The target is an oxidoreductase from a Gammaproteobacteria bacterium.

Target sequence: MPTLVRDGKITEDSWEYQVDELSSPQTGSILNLEAFTQEVNRELYGVLVDGSVEIEDVIDQVKCAALIAISFTAFADGRGLSLAYLLRSRYDYRGELRAVGEVLPDWTPYMLRSGFDSFELADSRAAETAIACMQWMSDHYQGSVVQPSPRFRRPSEEK

Starting minibinder sequence: GEEPEEFLSERIIAALIRQLDNWKPKEKEYALEFLAGLFSDEQVEKVLKEYNPDLLEEFKKLREEFRKKAEQ

Modelled complex:
């Protein structure tokens, strides 16, 4: 089962992916894009989108979501990174951004800087690796930073 | 072990640059905007020169456009 990392630590997941569209979705459900767009009160839900979606095709539908989970269906697919970055930088999305699917632990420091708040890792060992990578980057990034410009999306700095 | 941030940055930049030619033009433009926003110009240009030098001039033009828009 995936292990959720948020705020630099392994965290209990309060969200639940809805697989059965015959049930009315509950608060805290993450819906696929098709089901999400059929709901009236979309702000109560999360939405799962593939990282390859074109942002201009989906933004009006998903910008109200409480959480957007971006699925990386291929290793290192950079379109998911661009999607997260544009959601934050162009569209000022303020909900939670979650990386799911093929999430590489050592990429999570740059996913964090891209605007992601949380990460589903394959297991607790991958999660511990991701946390270690993010902690190392935070220590060196704040100490002797060579590239300071990505700070606008750090979770602690947004609040 | 003193260079993990530099190797990670180059790996991520290279992974995106190697994918760009397979993507739609708008997807490529978004990826270049992402690279210009998160990494130093020197980091991105170093990897572009090695893996896709034909995109170097396009990256520089887009980066200048992003910079101009940020001033407005």
């Amino acid at each position: 089962m995936p292990t959720l990392v948020r705020d630099g630590k392994i965290t209990e997941d309060s969200w639940e992916y809805q697989v059965d569209e015959l049930s009315s979705p509950q608060t805290g459900s993450i819906l696929n894009l098709e089901a999400f767009t059929q709901e009236v009160n979309r702000e109560l839900y999360g939405v799962l989108v593939d990282g390859s979606v074109e942002i201009e095709d989906v933004i009006d539908q998903v910008k109200c979501a409480a959480l957007i989970a971006i699925s990386f269906t291929a290793f290192a697919d950079g379109r998911g990174l661009s999607l997260a970055y544009l959601l934050r930088s162009r569209y000022d999305y303020r909900g939670e951004l979650r990386a799911v699917g093929e999430v590489l632990p050592d990429w999570t420091p740059y996913m964090l800087r891209s605007g992601f708040d949380s990460f589903e890792l394959a297991d607790s060992r991958a999660a511990e690796t991701a946390i270690a990578c993010m902690q190392w980057m935070s220590d060196h990034y704040q100490g002797s930073v060579v590239q300071p410009s990505p700070r606008f999306r750090r979770p602690s700095e947004e609040k | 072990g003193e260079e993990p941030e530099e190797f990670l940055s180059e790996r991520i930049i290279a992974a995106l640059i190697r994918q760009l030619d397979n993507w739609k033009p708008k997807e490529k433009e978004y990826a270049l905007e992402f690279l210009a926003g998160l990494f130093s110009d020197e980091q991105v240009e170093k990897v572009l020169k090695e893996y896709n030098p034909d995109l170097l001039e396009e990256f520089k033009k887009l980066r200048e456009e992003f910079r101009k828009k940020a001033e407005q």

All structures here are computed models, and the binding outcomes are predictions drawn from them, not measurements.

## Round 1

Problem: Does binding get worse or better with I12G+Y30F+A31S in the binder?

Solution: Much worse, the prediction says. No reliable complex emerges. Glycine removes the side chain that meets target W107 and Y110, and phenylalanine lacks the hydroxyl for bonding to target E56. Either loss could matter, but no mutation is isolated.

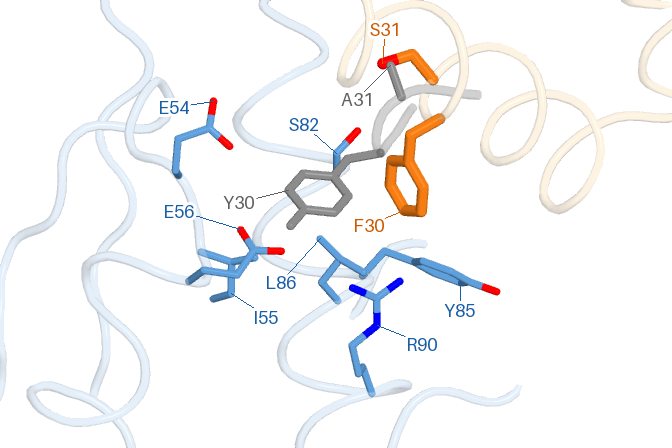
Y30F+A31S near target I55, E56 and S82, with old side chains gray, new ones orange and target residues blue. Throughout, dashed lines are the polar contacts of just the one model drawn; the description keeps to bonds found in a majority of the models.

## Round 2

Problem: Relative to the running best, still the starting design, is A15S+Y30R+A31P tighter or looser?

Solution: Far looser, as modelled, with no convincing placement. Originally, binder A15 touches target W107, and binder Y30 lies against target I55 and L86. Polar replacements may spoil that packing, while proline may distort the binder's second helix.

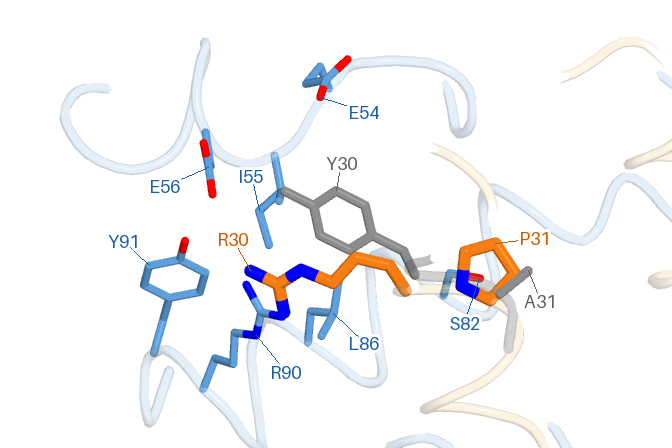
Y30R+A31P, overlaid on the earlier design's pose, near target I55, E56 and L86.

## Round 3

Problem: Suppose someone swaps in I12F. Is that an upgrade?

Solution: Yes, a predicted upgrade. On the binder's first helix, phenylalanine keeps isoleucine's contacts with target W107 and Y110 and also reaches L81. Fuller hydrophobic packing seems to outweigh losses elsewhere, including binder R11's salt bridge to target D106. I12F is carried forward.

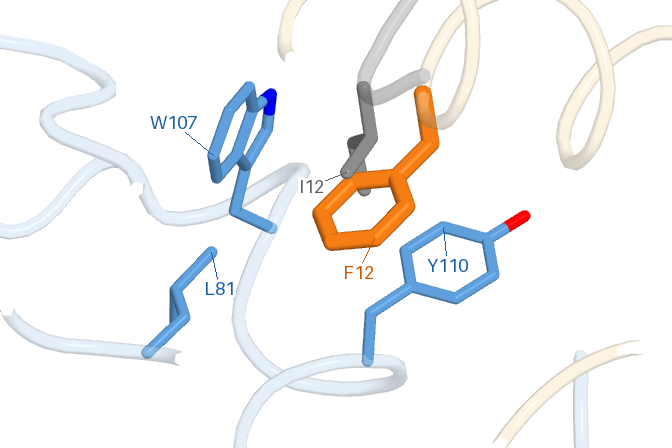
I12F beside target L81, W107 and Y110.

## Round 4

Problem: What happens when the binder carries E27H?

Solution: Predicted binding improves. This second-helix glutamate forms a salt bridge with target R79 but sits near negatively charged target E54. Histidine rests against both and hydrogen-bonds to the target's S52 backbone. That bond and reduced repulsion plausibly explain the gain. E27H joins the running best.

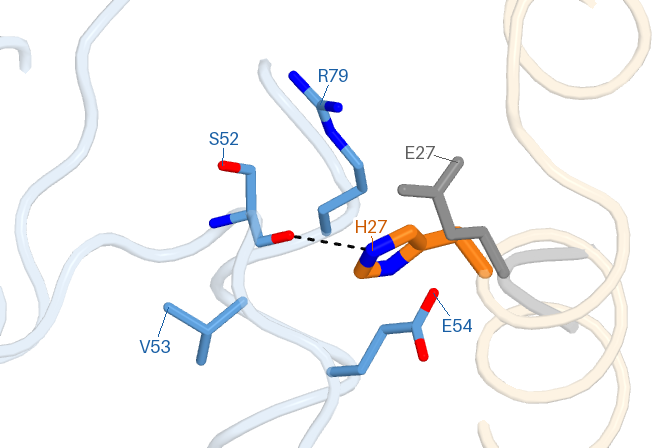
E27H beside target S52, E54 and R79.

## Round 5

Problem: Is binding worse or better with E5M+L8M+F39D?

Solution: Much worse, by prediction. Both methionines touch the target, but binder E5's hydrogen bond to target Y141 disappears, as does the packing of binder loop residue F39 against target Y110. Neighbouring binder L38 also loses contacts. Aspartate may suit this patch poorly, though blame could be shared.

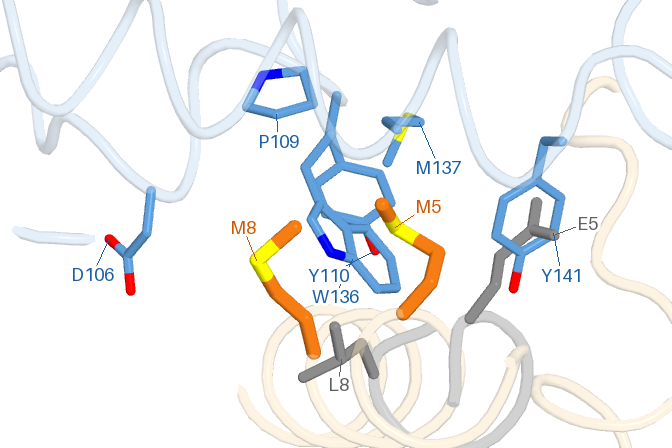
E5M+L8M near target Y110, W136 and Y141.

## Round 6

Problem: Is K26M tighter or looser than the running best?

Solution: Looser, as computed. Both side chains touch target E54 from the second helix, but methionine is uncharged. Lysine's positive charge probably complements this acidic region.

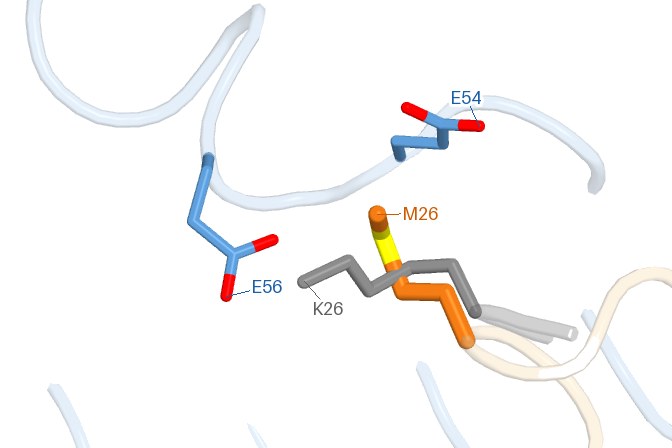
K26M beside target E54 and E56.

## Round 7

Problem: Would swapping in Q19Y+W23M+Q43S be an upgrade?

Solution: No, a large predicted downgrade. Binder Q19 hydrogen-bonds to the target backbone at A76 and G78, whereas tyrosine merely packs nearby. Methionine keeps tryptophan's contacts with target G78 and R79, and binder position 43 has no stable contact. The lost bonds are a plausible, unproven cause.

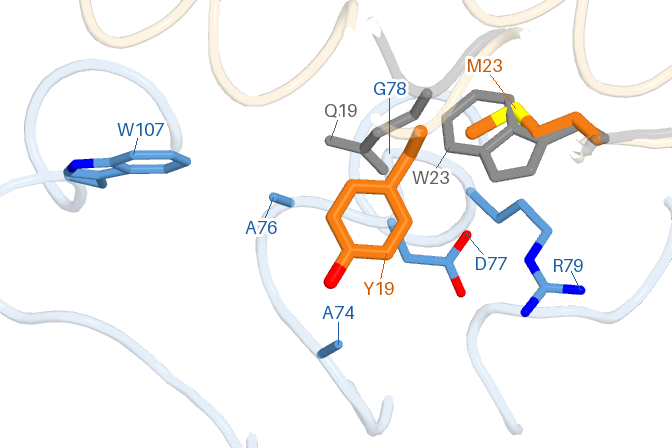
Q19Y+W23M near target A76, G78 and R79.

## Round 8

Problem: How does binding respond to Y30R+L38N+F39W?

Solution: It is expected to deteriorate sharply, and the binder finds no dependable position. The replaced residues all supply packing: Y30 against target I55 and L86, L38 against target Y85, and F39 against target Y110. Their individual importance remains unresolved.

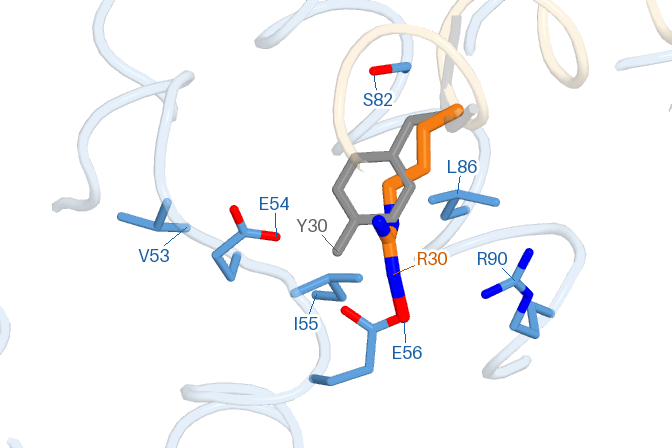
Y30R near target I55, E56 and L86.

## Round 9

Problem: Does F12H make binding worse or better?

Solution: Much worse, in the model. Histidine still meets target W107 and Y110 and adds a hydrogen bond to the target's D106 backbone, but loses target L81. A smaller, more polar ring apparently cannot replace hydrophobic bulk here.

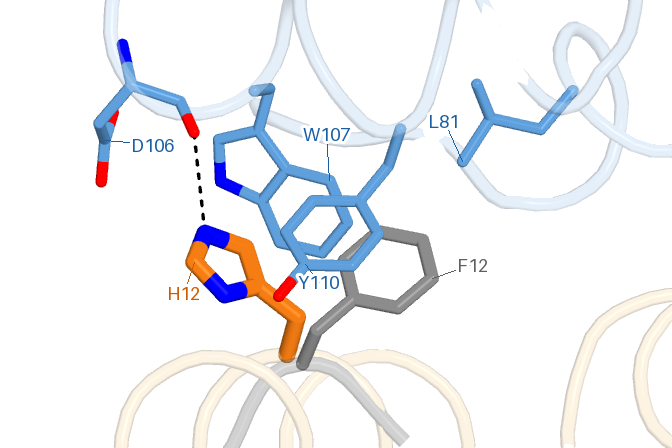
F12H among target L81, D106, W107 and Y110.

## Round 10

Problem: Compared with the running best, is E5K+L8F+Q19M tighter or looser?

Solution: Far looser, by prediction. Lysine gives up glutamate's contacts with target W136 and M137, although the new phenylalanine touches both. Hydrogen bonds from binder E5 to target Y141 and from binder Q19 to the target backbone vanish. This echoes round 7, again without isolating Q19.

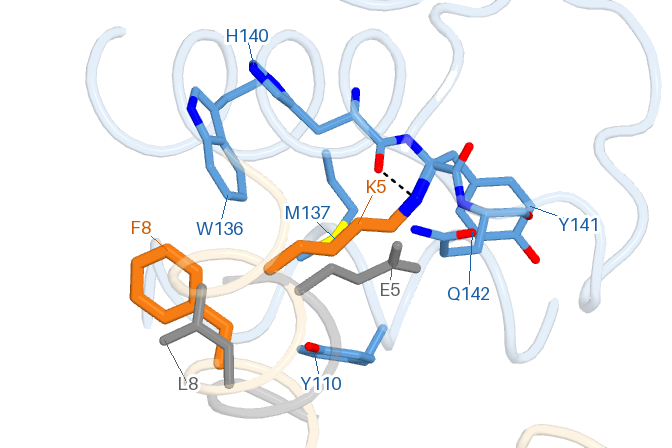
E5K+L8F near target W136, M137 and Y141.

## Round 11

Problem: Suppose the binder takes on E33T. Is that an upgrade?

Solution: No, a predicted downgrade. This second-helix glutamate leans on target L86 and forms a salt bridge with target R90. Threonine only grazes them, probably because it is short and uncharged.

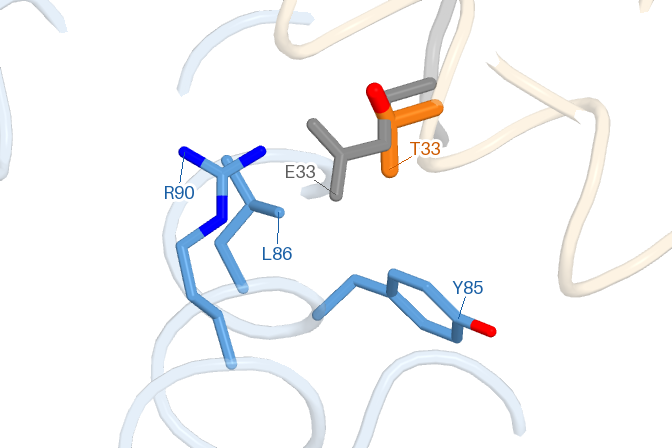
E33T beside target Y85, L86 and R90.

## Round 12

Problem: What happens to binding with E5L+S9N+F34Y?

Solution: It is predicted to improve. Leucine trades glutamate's hydrogen bond to target Y141 for broader packing that includes target H140. Asparagine hydrogen-bonds to target Y110 and Y141, where serine bonds to Y110 through its backbone. Tyrosine preserves phenylalanine's packing and adds a hydrogen bond to target S114. Any of these could help, and all three mutations enter the running best.

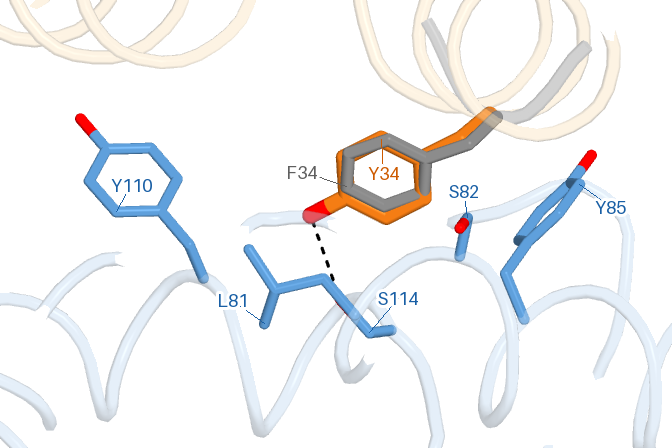
F34Y among target L81, S82, Y85 and S114.

## Round 13

Problem: Is binding worse or better with E6R?

Solution: Most likely neither, the model suggests. Neither side chain steadily touches the target, which probably explains why reversing the charge matters little. The binder keeps E6.

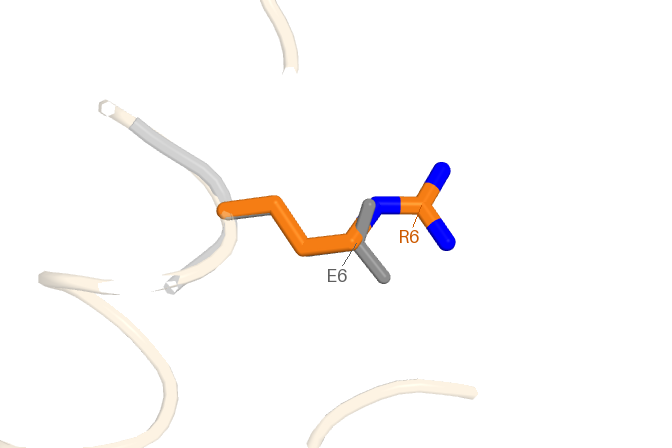
E6R, with no target residue close enough to draw.

## Round 14

Problem: Does Y34I give a tighter or looser binder?

Solution: Far looser, as predicted. Isoleucine still touches target L81, S82 and Y85 but loses both packing and hydrogen bonding with target S114. Binder H27 also parts from target S52. Since phenylalanine reaches S114 too, an aromatic ring's length probably matters beyond the hydroxyl alone.

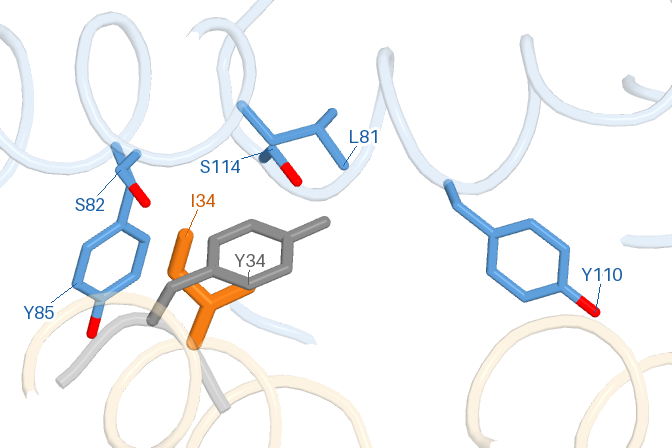
Y34I among target L81, Y85 and S114.

## Round 15

Problem: Would E3T+N9G+L38K be an upgrade?

Solution: No, a large computed downgrade. Glycine loses asparagine's bond to target Y141 and may loosen the first helix. Lysine, replacing leucine, brings positive charge near target R113, inviting repulsion. Binder position 3 makes no lasting contact, so the other mutations are likelier causes.

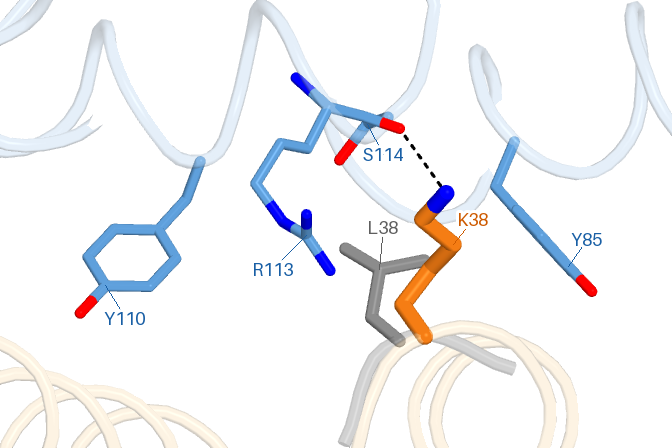
L38K near target Y85 and R113.

## Round 16

Problem: What happens when the binder carries L8A?

Solution: Predicted binding stays about level. Alanine preserves the contact with target W136 and the binder's backbone hydrogen bond to target Y110, so leucine's extra bulk seems dispensable. The running best retains L8.

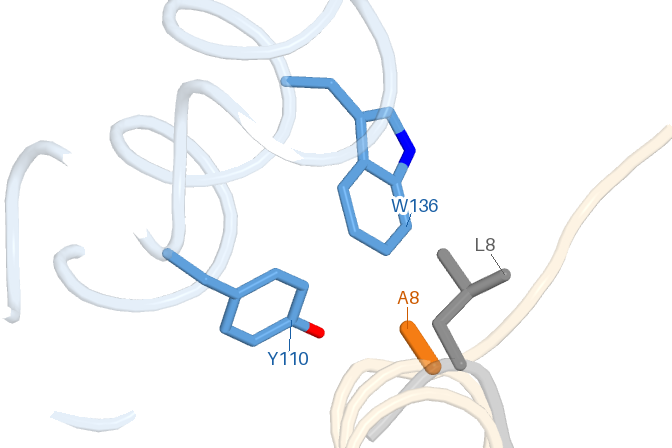
L8A beside target Y110 and W136.

## Round 17

Problem: Does binding get worse or better with E71A?

Solution: Neither, in the prediction. This position on the binder's fourth helix has no persistent target contact before or after. The mutation is not kept.

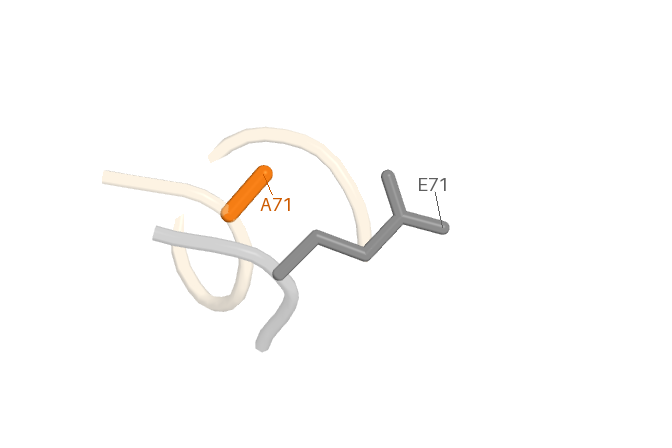
E71A, with no target residue near enough to show.

## Round 18

Problem: Is F12M tighter or looser than the running best?

Solution: Neither; modelled affinity is about the same. Methionine reaches target L81, W107 and Y110 as phenylalanine does, suggesting that hydrophobic reach matters more than a ring. The binder keeps F12.

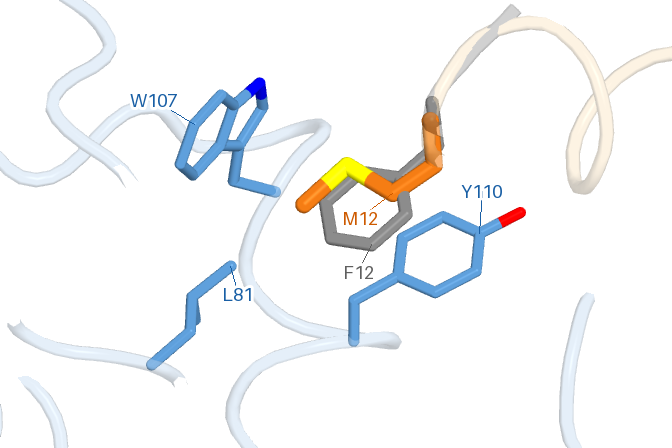
F12M beside target L81, W107 and Y110.

## Round 19

Problem: Suppose someone swaps in F12Y. Is that an upgrade?

Solution: No, it is predicted to be a wash. Tyrosine retains contact with target L81, W107 and Y110, and its hydroxyl gains no hydrogen bond to the target. The running best stands.

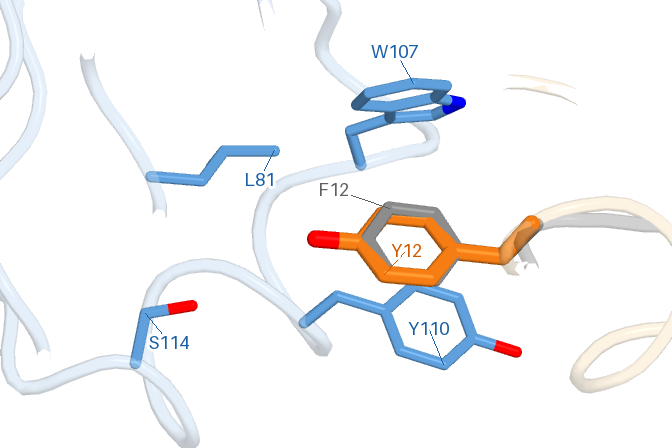
F12Y near target L81, W107, Y110 and S114.

## What the predictions favor

The overall best design carries E5L+S9N+I12F+E27H+F34Y and is predicted to bind far better than the start, with a confidently modelled interface.

Final sequence: GEEPLEFLNERFIAALIRQLDNWKPKHKEYALEYLAGLFSDEQVEKVLKEYNPDLLEEFKKLREEFRKKAEQ

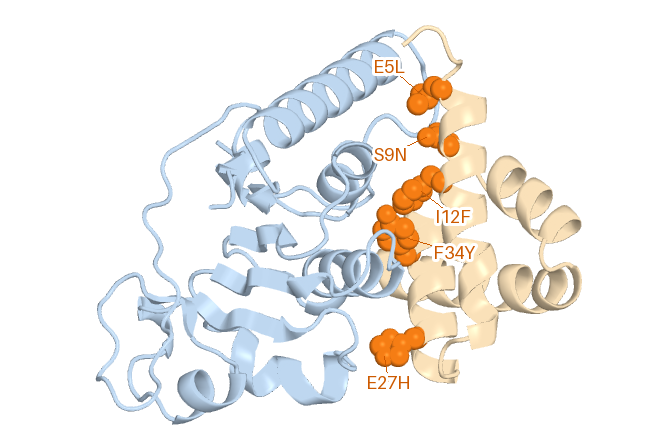
The final complex, with the target pale blue, the binder pale orange and mutated side chains as orange spheres.

On the binder's first helix, the predictions favor a large, mostly hydrophobic residue at position 12 that spans target L81, W107 and Y110: phenylalanine, methionine or tyrosine. Binder L5 and N9 engage the aromatic patch around target Y141, though their benefit appears only together with Y34. Binder Q19 seems worth keeping for its bonds to the target backbone.

On the second helix, they favor an aromatic residue at 34 that reaches target S114, and compatible charges: lysine at 26 and histidine at 27 near target E54, and glutamate at 33 opposite target R90. Binder Y30, L38 and the loop residues W23 and F39 add packing, although the evidence for them comes from combined mutations.

Binder positions 6, 8 and 71 tolerate the single mutations tried. The predictions argue against histidine at 12, isoleucine at 34, removing the charge at 26 or 33 and, less certainly, placing glycine or proline in the contact helices or positive charge beside target R113.